# Fitting an antibody to a glyoxalase-like domain

How does an antibody cover a greasy surface while accommodating the polar groups around it? The target here, a glyoxalase-like domain protein, presents strands and loops in which aromatic rings, methionines and leucines sit beside charged side chains. Burying hydrocarbon is generally favorable, but stripping water from a charge is costly unless a partner takes its place.

Target sequence: MELGNFSVSLSVKDLHASIKFYETLGFRQVSGDVTQNWIVLSNGNARIGLFQGMFEGNMMTFNPKWDEQKNTTAGTDVREIAQALEDAGYTLLQSLQAEGEEGPAYFMVKDLDGNVLLFDQHV

Starting antibody Fv: VH: QVQLVQSGAEVKKPGASVKVSCKGSGYDYDGIFLHWVRQAPGQRLEWIGEIYLSTSITKYNQKFKGRVTLTVDISASTAYMELSSLRSEDTAVYYCARSFLLFGFQIWGQGTLVTVSS VL: DVVMTQSPLSLPVTPGEPASISCRSSQSLLKADTYTYLNWYLQKPGQSPQLLIYGLSTRGSGVPDRFSGSGSGTDFTLKISRVEAEDVGVYYCMQNLEAPYTFGQGTKVEIK

Folding the sequences together gives this model.
């Protein structure tokens, strides 16, 4: 099962200070809007989103059928990922949201320890 | 300072359509939903639908199915709600509101009064 | 549709005193024993709604800590530990478990 591109979304209290911290580690902005209180930073294969005031805790994000450069890849469709979790008896935090049998769709789940996972397929 | 700015008040006749705009910023990041909520005079808030901005996936209140269309223009950072076949009971203030995922409607537009009268 | 029922519908308050607003849902809003889909909003006179609480008990950004949410799967309470004059307005609970997302009737809080 291939889950696609991975990133972590971190809740921060002071976005500008946090950006400065991660820039010291060689992270650079690749997307986001600081005036909207969020930014995405990258350092090679490491991708981190910083979010001020949008949620508490941290979140893992997977983009099925994307690589780290947003090229479409052959991988497990998000619908199959959601079905595998449900077949194993897990309840999704937010059920699969899609407008068709193919293409973009997303769902969310918490693991057993309350860590949030977002599966957000764009292709 | 994050804001959502809506288009101005509208007066329409029964049977017409209205298109309300909601301009913001940062509409191009994952996890951003825009919701539409209305409030008729003296009534509770009523959810109309949502659009997931990065993919344009929509979900509608079935009460409005067939009459409402939600869209977004990412490059203009502007979302739209179009409501057709207007009736007098559609007279309300229409709000757009933004959420990150399911974590509440954190930012609201100023509201757009839509009046439907003959 | 999930029906949200608030009480009281009108709540006169004295600044400096605590206040409490109840909300009940027609079905459980707790999913997977992990998240409760209950939110609270305040609509001050002449203003758009503003988020107070999401996920049962988590305060929105910038919301003072005098506001707190609690409850079970179907019975919820918003508390204001010490009411301030700026807290007047209409308070709404909302569920976002299941579309259509639905709001309570509102509780009008005003100074006596």
């Amino acid at each position: 099962m291939e889950l696609g591109n991975f990133s972590v979304s971190l809740s921060v209290k002071d976005l500008h200070a946090s950006i400065k911290f991660y820039e010291t580690l060689g992270f650079r902005q690749v997307s986001g809007d600081v005036t909207q209180n969020w930014i995405v930073l990258s350092n090679g294969n490491a991708r981190i989103g910083l979010f001020q005031g949008m949620f508490e805790g941290n979140m893992m994000t997977f983009n099925p059928k994307w690589d780290e450069q947003k090229n479409t890849t052959a991988g497990t469709d998000v619908r199959e990922i959601a079905q595998a979790l449900e077949d194993a008896g897990y309840t999704l935090l937010q059920s699969l949201q899609a407008e068709g049998e193919e293409g973009p769709a997303y769902f969310m789940v918490k693991d057993l320890d309350g860590n949030v996972l977002l599966f957000d397929q764009h292709v | 300072q994050v804001q959502l700015v809506q288009s101005g008040a509208e007066v329409k006749k029964p049977g017409a359509s209205v298109k309300v705009s909601c301009k913001g910023s940062g509409y191009d990041y994952d996890g951003i939903f825009l919701h539409w909520v209305r409030q008729a005079p003296g009534q509770r808030l009523e959810w109309i639908g949502e659009i997931y901005l990065s993919t344009s996936i929509t979900k509608y209140n079935q009460k409005f199915k067939g009459r409402v269309t939600l869209t977004v223009d990412i490059s203009a950072s502007t979302a739209y709600m179009e409501l057709s076949s207007l009736r007098s009971e559609d007279t309300a203030v229409y709000y757009c509101a933004r959420s990150f995922l399911l974590f509440g409607f954190q930012i609201w537009g100023q509201g757009t009064l839509v009046t439907v009268s003959s | 549709d999930v029906v949200m029922t608030q009480s009281p519908l009108s709540l006169p308050v004295t600044p400096g005193e605590p206040a409490s607003i109840s909300c009940r849902s027609s079905q459980s809003l707790l999913k997977a024993d992990t998240y409760t889909y209950l939110n609270w909003y305040l609509q001050k006179p002449g203003q758009s709604p503003q988020l107070l609480i999401y996920g049962l008990s988590t305060r929105g950004s910038g919301v003072p800590d005098r506001f707190s949410g609690s409850g079970s799967g179907t019975d919820f309470t918003l508390k204001i530990s010490r009411v301030e004059a700026e807290d007047v307005g209409v308070y709404y609970c909302m569920q976002n478990l299941e579309a259509p997302y639905t709001f309570g009737q509102g509780t009008k809080v005003e100074i006596k």

All structures and binding effects here are computed, not measured. Numbering is sequential along each chain. Antibody residues are labelled heavy-chain or light-chain, and numbered residues without a label belong to the target. Each variant is built on and compared with the best design so far, and its edits are kept only where stated.

## The heavy-chain loops and the light-chain framework

What happens with heavy-chain Y29H + S56N, where the tyrosine lies against the target's Trp38, Val40 and Phe51, and the serine grazes Glu99?

Result: The variant ranks about the same. Histidine retains only Trp38 and asparagine stays peripheral, suggesting that some of the tyrosine's packing is dispensable.

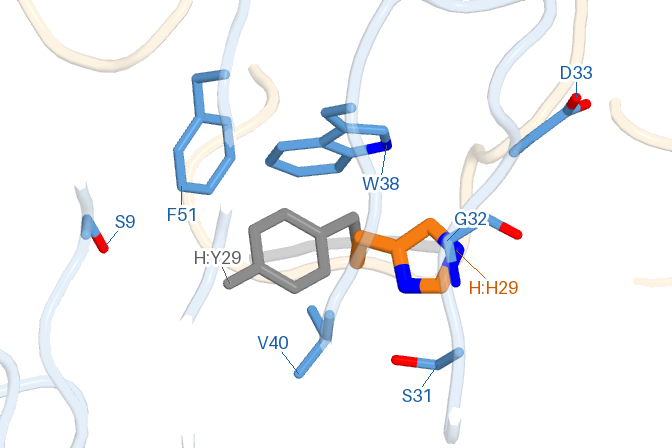
Heavy-chain Y29H near Trp38, Val40 and Phe51, with the old side chain gray, the new one orange and target residues blue. The close-ups each come from a single predicted structure, whose polar contacts are dashed; the text goes by what most predictions agree on, which may be fewer bonds.

Heavy-chain Leu102 touches Leu93 and Met108, while light-chain Tyr54 hydrogen-bonds to the Glu56 backbone. What does heavy-chain L102T + light-chain Y54R do?

Result: The predicted effect is neutral. Threonine loses Leu93, while arginine bonds to the Met54 backbone and rests on Phe55, possibly compensating.

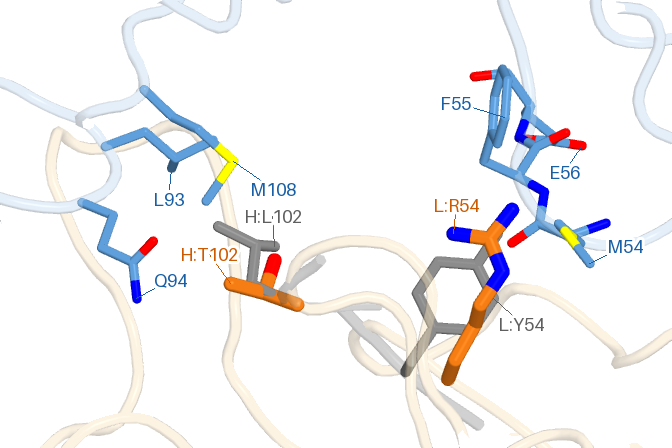
Light-chain Y54R and heavy-chain L102T with Met54, Phe55, Leu93 and Met108.

How does heavy-chain D28F + E50V + F100L fare? The two acids skim Trp38 and Tyr106 respectively, and the phenylalanine nestles among Phe51, Met54, Phe55 and Met59.

Result: The ranking hardly moves. Neither acid's replacement makes a steady contact. Leucine misses Met59 but keeps the other partners, which may be enough.

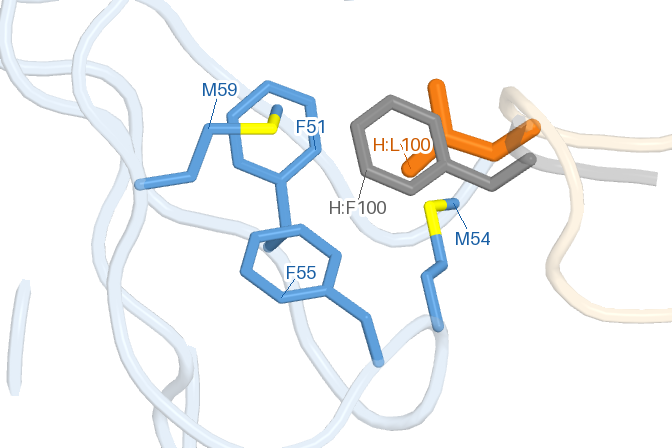
Heavy-chain F100L with Phe51, Met54, Phe55 and Met59.

Heavy-chain Tyr52 touches Tyr106 and hydrogen-bonds to Asp120, and light-chain Tyr54 bonds to the Glu56 backbone. What follows from heavy-chain Y52K + light-chain Y54W?

Result: The modelled interaction gets stronger, and both edits are kept. Lysine retains Tyr106 and forms a salt bridge with Asp120, while tryptophan trades the backbone bond for packing against Met54 and Phe55. A positive charge plausibly helps because heavy-chain Asp30 also sits near Asp120, though either edit could be responsible.

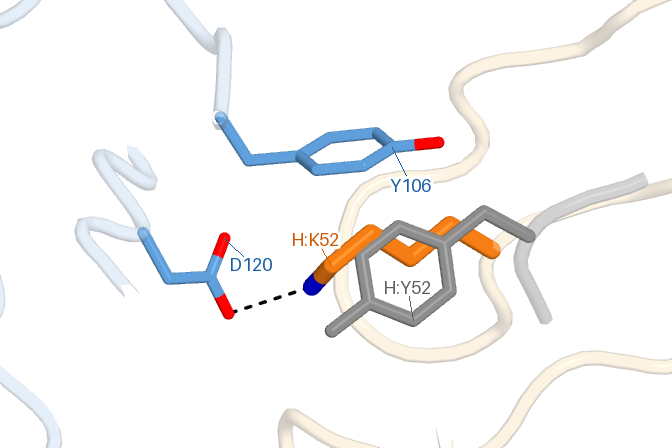
Heavy-chain Y52K with Tyr106 and Asp120.

## Around Met54 and the first heavy-chain loop

Heavy-chain Gln106 now only brushes Met54. Does Q106L matter?

Result: The modelled interaction is essentially unchanged. Leucine merely skims Gly53 and Met54, probably burying little surface.

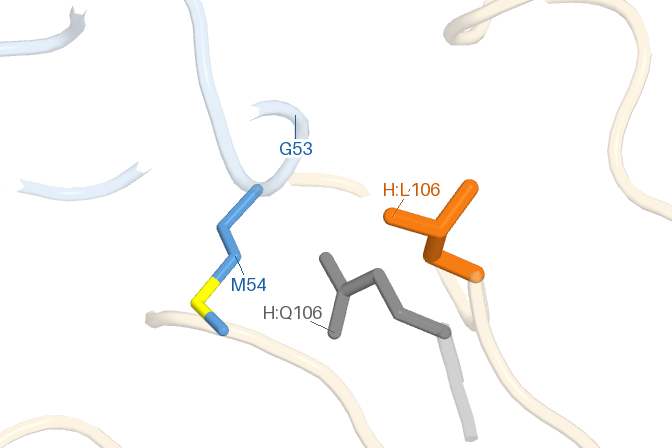
Heavy-chain Q106L with Gly53 and Met54.

What about heavy-chain I32F, which replaces an isoleucine with no steady target contact?

Result: The predicted effect is positive, and the edit carries forward. The ring reaches Trp38 and Met54, apparently covering hydrophobic surface that the shorter side chain cannot.

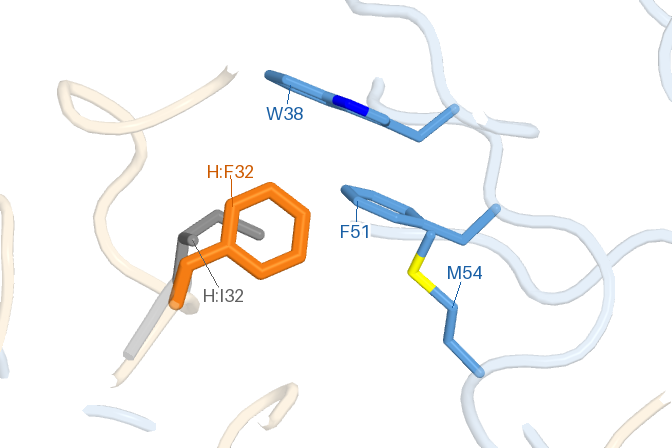
Heavy-chain I32F with Trp38, Phe51 and Met54.

Heavy-chain Leu34 has no lasting contact with the target. What does L34I change?

Result: The ranking stays level. Isoleucine makes no steady contact either, which likely explains the tolerance.

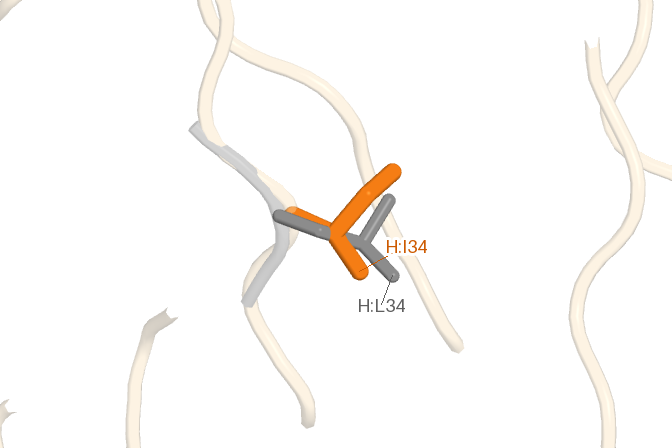
Heavy-chain L34I, with no target residue close enough to draw.

## The Pro104 and Leu93 patches

Heavy-chain Ile57 lies across Pro104, Ala105 and Tyr106. How does I57P fare?

Result: It ranks far worse. Proline keeps only Tyr106, and heavy-chain Thr55 loses Pro104 too. Proline's constrained backbone may reshape the loop.

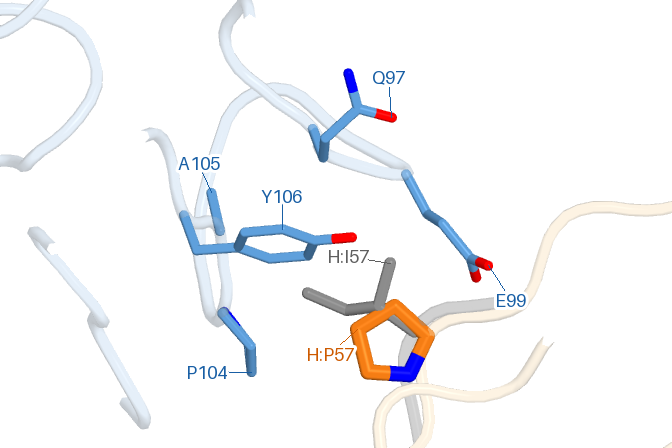
Heavy-chain I57P with Pro104, Ala105 and Tyr106.

What comes of heavy-chain L102Y + F103Y, where leucine touches Leu93 and Met108, and phenylalanine touches Phe55?

Result: Little changes in the ranking. Both tyrosines keep those partners, suggesting room for larger groups, although light-chain contacts with Lys110 and Leu93 are lost.

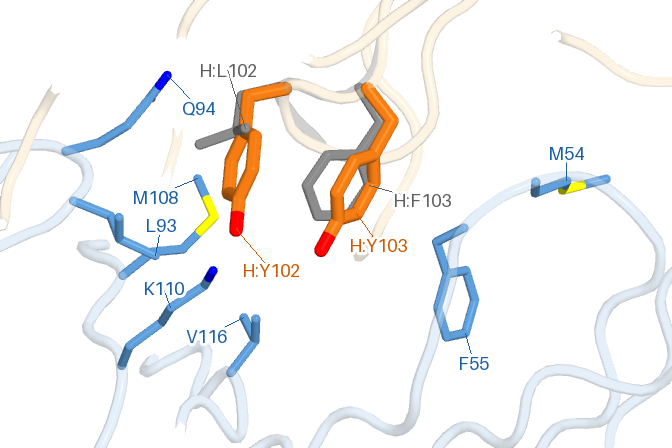
Heavy-chain L102Y + F103Y with Phe55, Leu93 and Met108.

Heavy-chain Asp30 hydrogen-bonds to Asn63 and His122 beside Asp120, heavy-chain Ile57 covers Pro104 through Tyr106, and light-chain Tyr37 bonds to the Leu93 backbone. What does heavy-chain D30N + I57Y + light-chain Y37W do?

Result: The modelled interaction gets weaker. Asparagine removes the like-charge pairing but loses Asn63. Tyrosine exchanges Pro104 and Ala105 for Gln97 through Glu99, and tryptophan touches Leu93 and Gln94 without the backbone bond. Any of these trades could be costly.

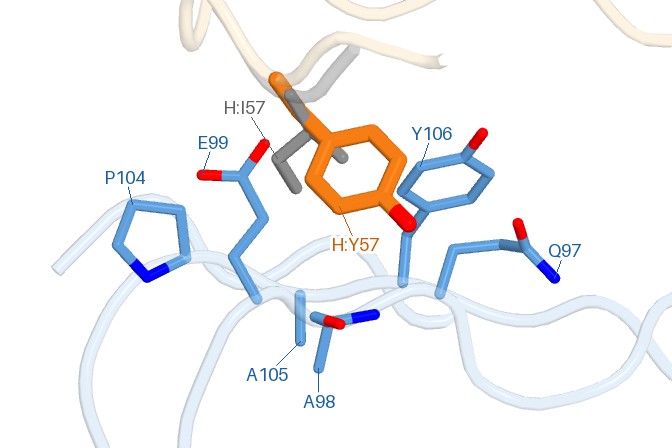
Heavy-chain I57Y with Gln97, Glu99, Pro104 and Tyr106.

Heavy-chain Leu102 meets Leu93 and Met108, while heavy-chain Phe103 and light-chain Trp54 both meet Phe55. What about heavy-chain L102I + F103Y + light-chain W54Y?

Result: The variant ranks better, and all three edits stay. The heavy-chain replacements keep their partners, and the restored light-chain tyrosine only grazes the target. Elsewhere, heavy-chain Ser54 and heavy-chain Lys59 gain hydrogen bonds to His122 and Gln97 respectively. The edited residues' own contacts do not explain the gain.

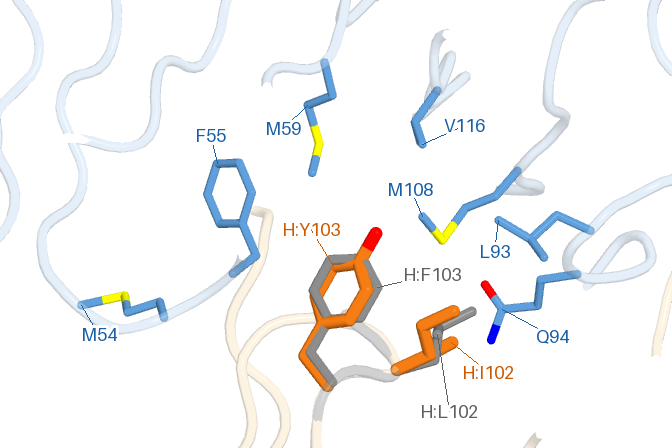
Heavy-chain L102I + F103Y with Phe55, Leu93 and Met108.

## The polar rim and neighboring rings

How does heavy-chain F32T + K59R fare, given that phenylalanine spans Trp38 and Met54, and lysine hydrogen-bonds to Gln97?

Result: The predicted effect is negative. Threonine has no steady contact, and arginine touches Gln97 without the bond. Losing the ring probably contributes, given its earlier benefit.

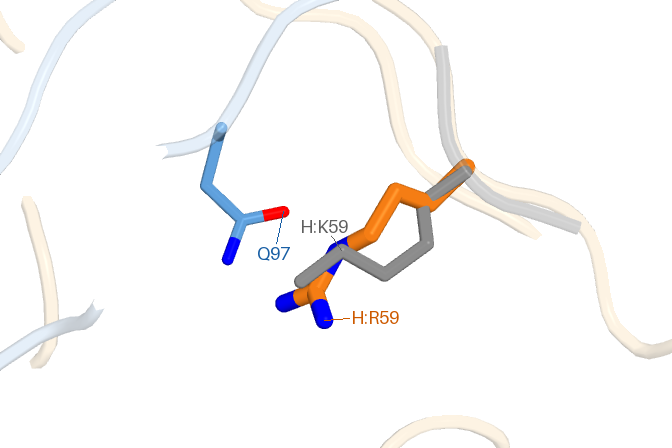
Heavy-chain K59R with Gln97.

Heavy-chain Asp30 bonds to Asn63, heavy-chain Tyr103 rests on Phe55, and light-chain Tyr37 both touches Leu93 and bonds to its backbone. What follows from heavy-chain D30L + Y103I + light-chain Y37I?

Result: The modelled interaction gets much weaker. Leucine touches His122 but loses Asn63, the heavy-chain isoleucine keeps Phe55, and the light-chain isoleucine loses steady contact. Nearby light-chain bonds to Leu92 and Lys110 also vanish, suggesting that this loop loosens.

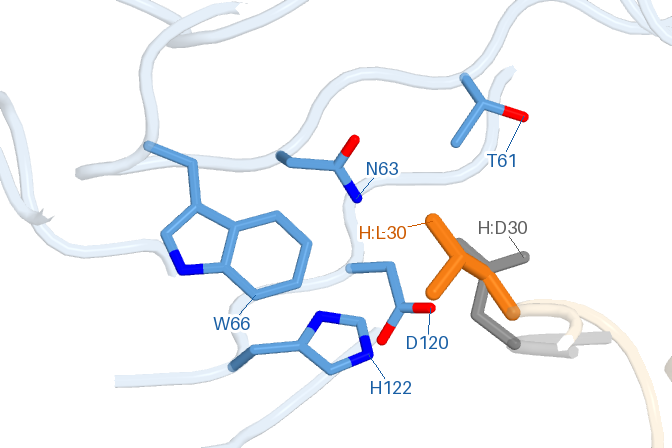
Heavy-chain D30L with Asn63, Asp120 and His122.

What happens with heavy-chain T55N + F100Y? The threonine touches Pro104 and His122, and the phenylalanine sits among Phe51, Met54, Phe55 and Met59.

Result: This pair ranks worse. Tyrosine keeps the ring's partners, but both asparagine and heavy-chain Ser54 lose contact with His122, which may account for the decline.

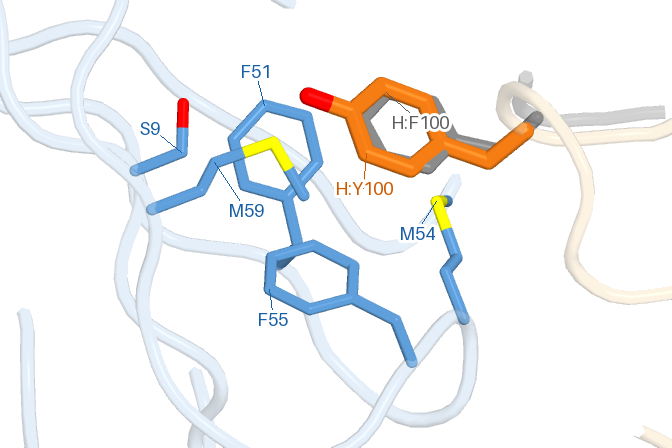
Heavy-chain F100Y with Phe51, Met54, Phe55 and Met59.

## The first light-chain loop and heavy-chain contacts

Heavy-chain Ser54 hydrogen-bonds to His122, and light-chain Tyr37 holds Leu93. What does heavy-chain S54Y + light-chain Y37I do?

Result: The predicted effect is strongly negative. The new tyrosine reaches Trp66 and His122, but isoleucine loses Leu93, and neighboring contacts with Thr91 and Leu92 go. Light-chain Y37I, shared by two large declines, is the likely cause, although it is not tested alone.

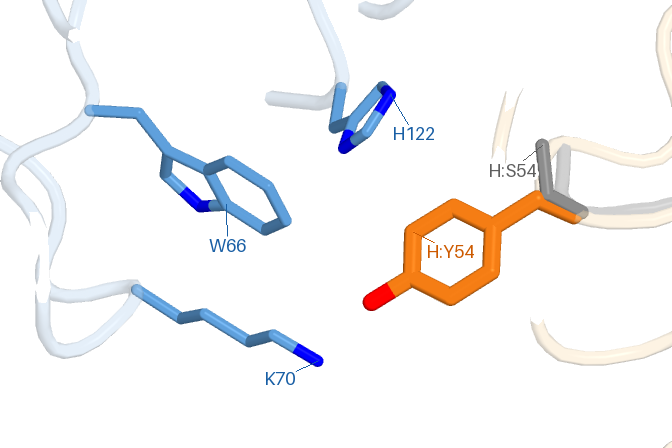
Heavy-chain S54Y with Trp66, Lys70 and His122.

What about heavy-chain F33L + light-chain Y37F, where phenylalanine leans on Tyr106, and tyrosine touches Leu93 and bonds to its backbone?

Result: The modelled interaction gets stronger, and both edits are kept. Leucine only grazes Tyr106, while the new phenylalanine retains Leu93 without the bond. Heavy-chain Ile102 gains Gln94 and heavy-chain Tyr103 gains Met108, hinting that their loop settles closer.

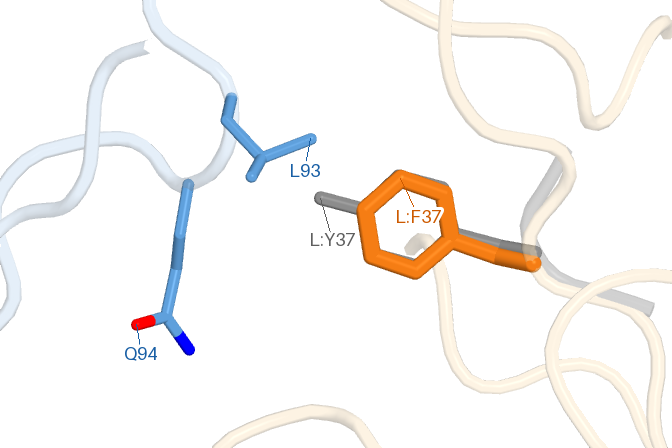
Light-chain Y37F with Leu93 and Gln94.

Heavy-chain Tyr29 bonds to Ser9 and touches Trp38 and Phe51, heavy-chain Phe100 occupies the patch around Met59, and light-chain Ala32 meets Thr91. How does heavy-chain Y29H + F100Y + light-chain A32V fare?

Result: It ranks about level. Histidine loses Ser9, tyrosine loses Met59 and valine adds Leu93, so small effects may cancel.

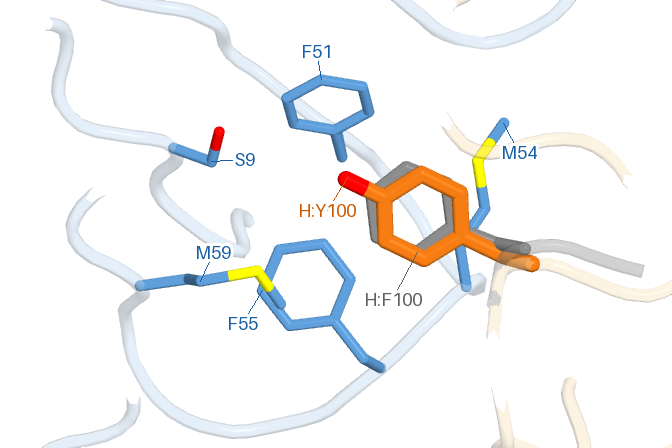
Heavy-chain F100Y with Ser9, Phe51, Phe55 and Met59.

## The whole interface

The best design overall carries heavy-chain I32F + F33L + Y52K + L102I + F103Y and light-chain Y37F. It ranks far better than the start, with a confidently predicted interface.

Final sequence: VH: QVQLVQSGAEVKKPGASVKVSCKGSGYDYDGFLLHWVRQAPGQRLEWIGEIKLSTSITKYNQKFKGRVTLTVDISASTAYMELSSLRSEDTAVYYCARSFLIYGFQIWGQGTLVTVSS VL: DVVMTQSPLSLPVTPGEPASISCRSSQSLLKADTYTFLNWYLQKPGQSPQLLIYGLSTRGSGVPDRFSGSGSGTDFTLKISRVEAEDVGVYYCMQNLEAPYTFGQGTKVEIK

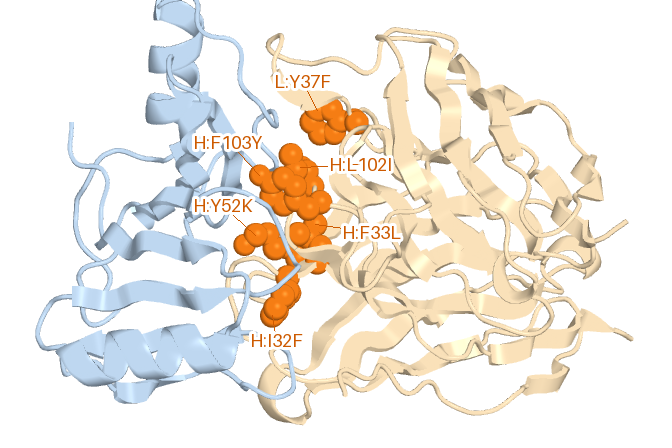
The final complex, with the target pale blue, the binder pale orange and side chains that differ from the start as orange spheres.

The predictions favor broad hydrophobic coverage. An aromatic ring at heavy-chain position 32, reaching Trp38 and Met54, is the only gain isolated by a single edit. Heavy-chain positions 100 to 103 suit sizeable aliphatic or aromatic side chains against Phe55, Met59, Leu93 and Met108. Heavy-chain Ile57 covers Pro104 through Tyr106, and light-chain Phe37 holds Leu93, apparently without needing a hydroxyl.

At the polar rim, the favored design pairs heavy-chain Lys52 with Asp120 and keeps heavy-chain Asp30 bonded to Asn63 and His122. The predictions argue against proline at heavy-chain position 57. Less certainly, because the evidence comes from combined edits, they also disfavor isoleucine at light-chain position 37, threonine at heavy-chain position 32, and giving up contacts with Asn63 and His122.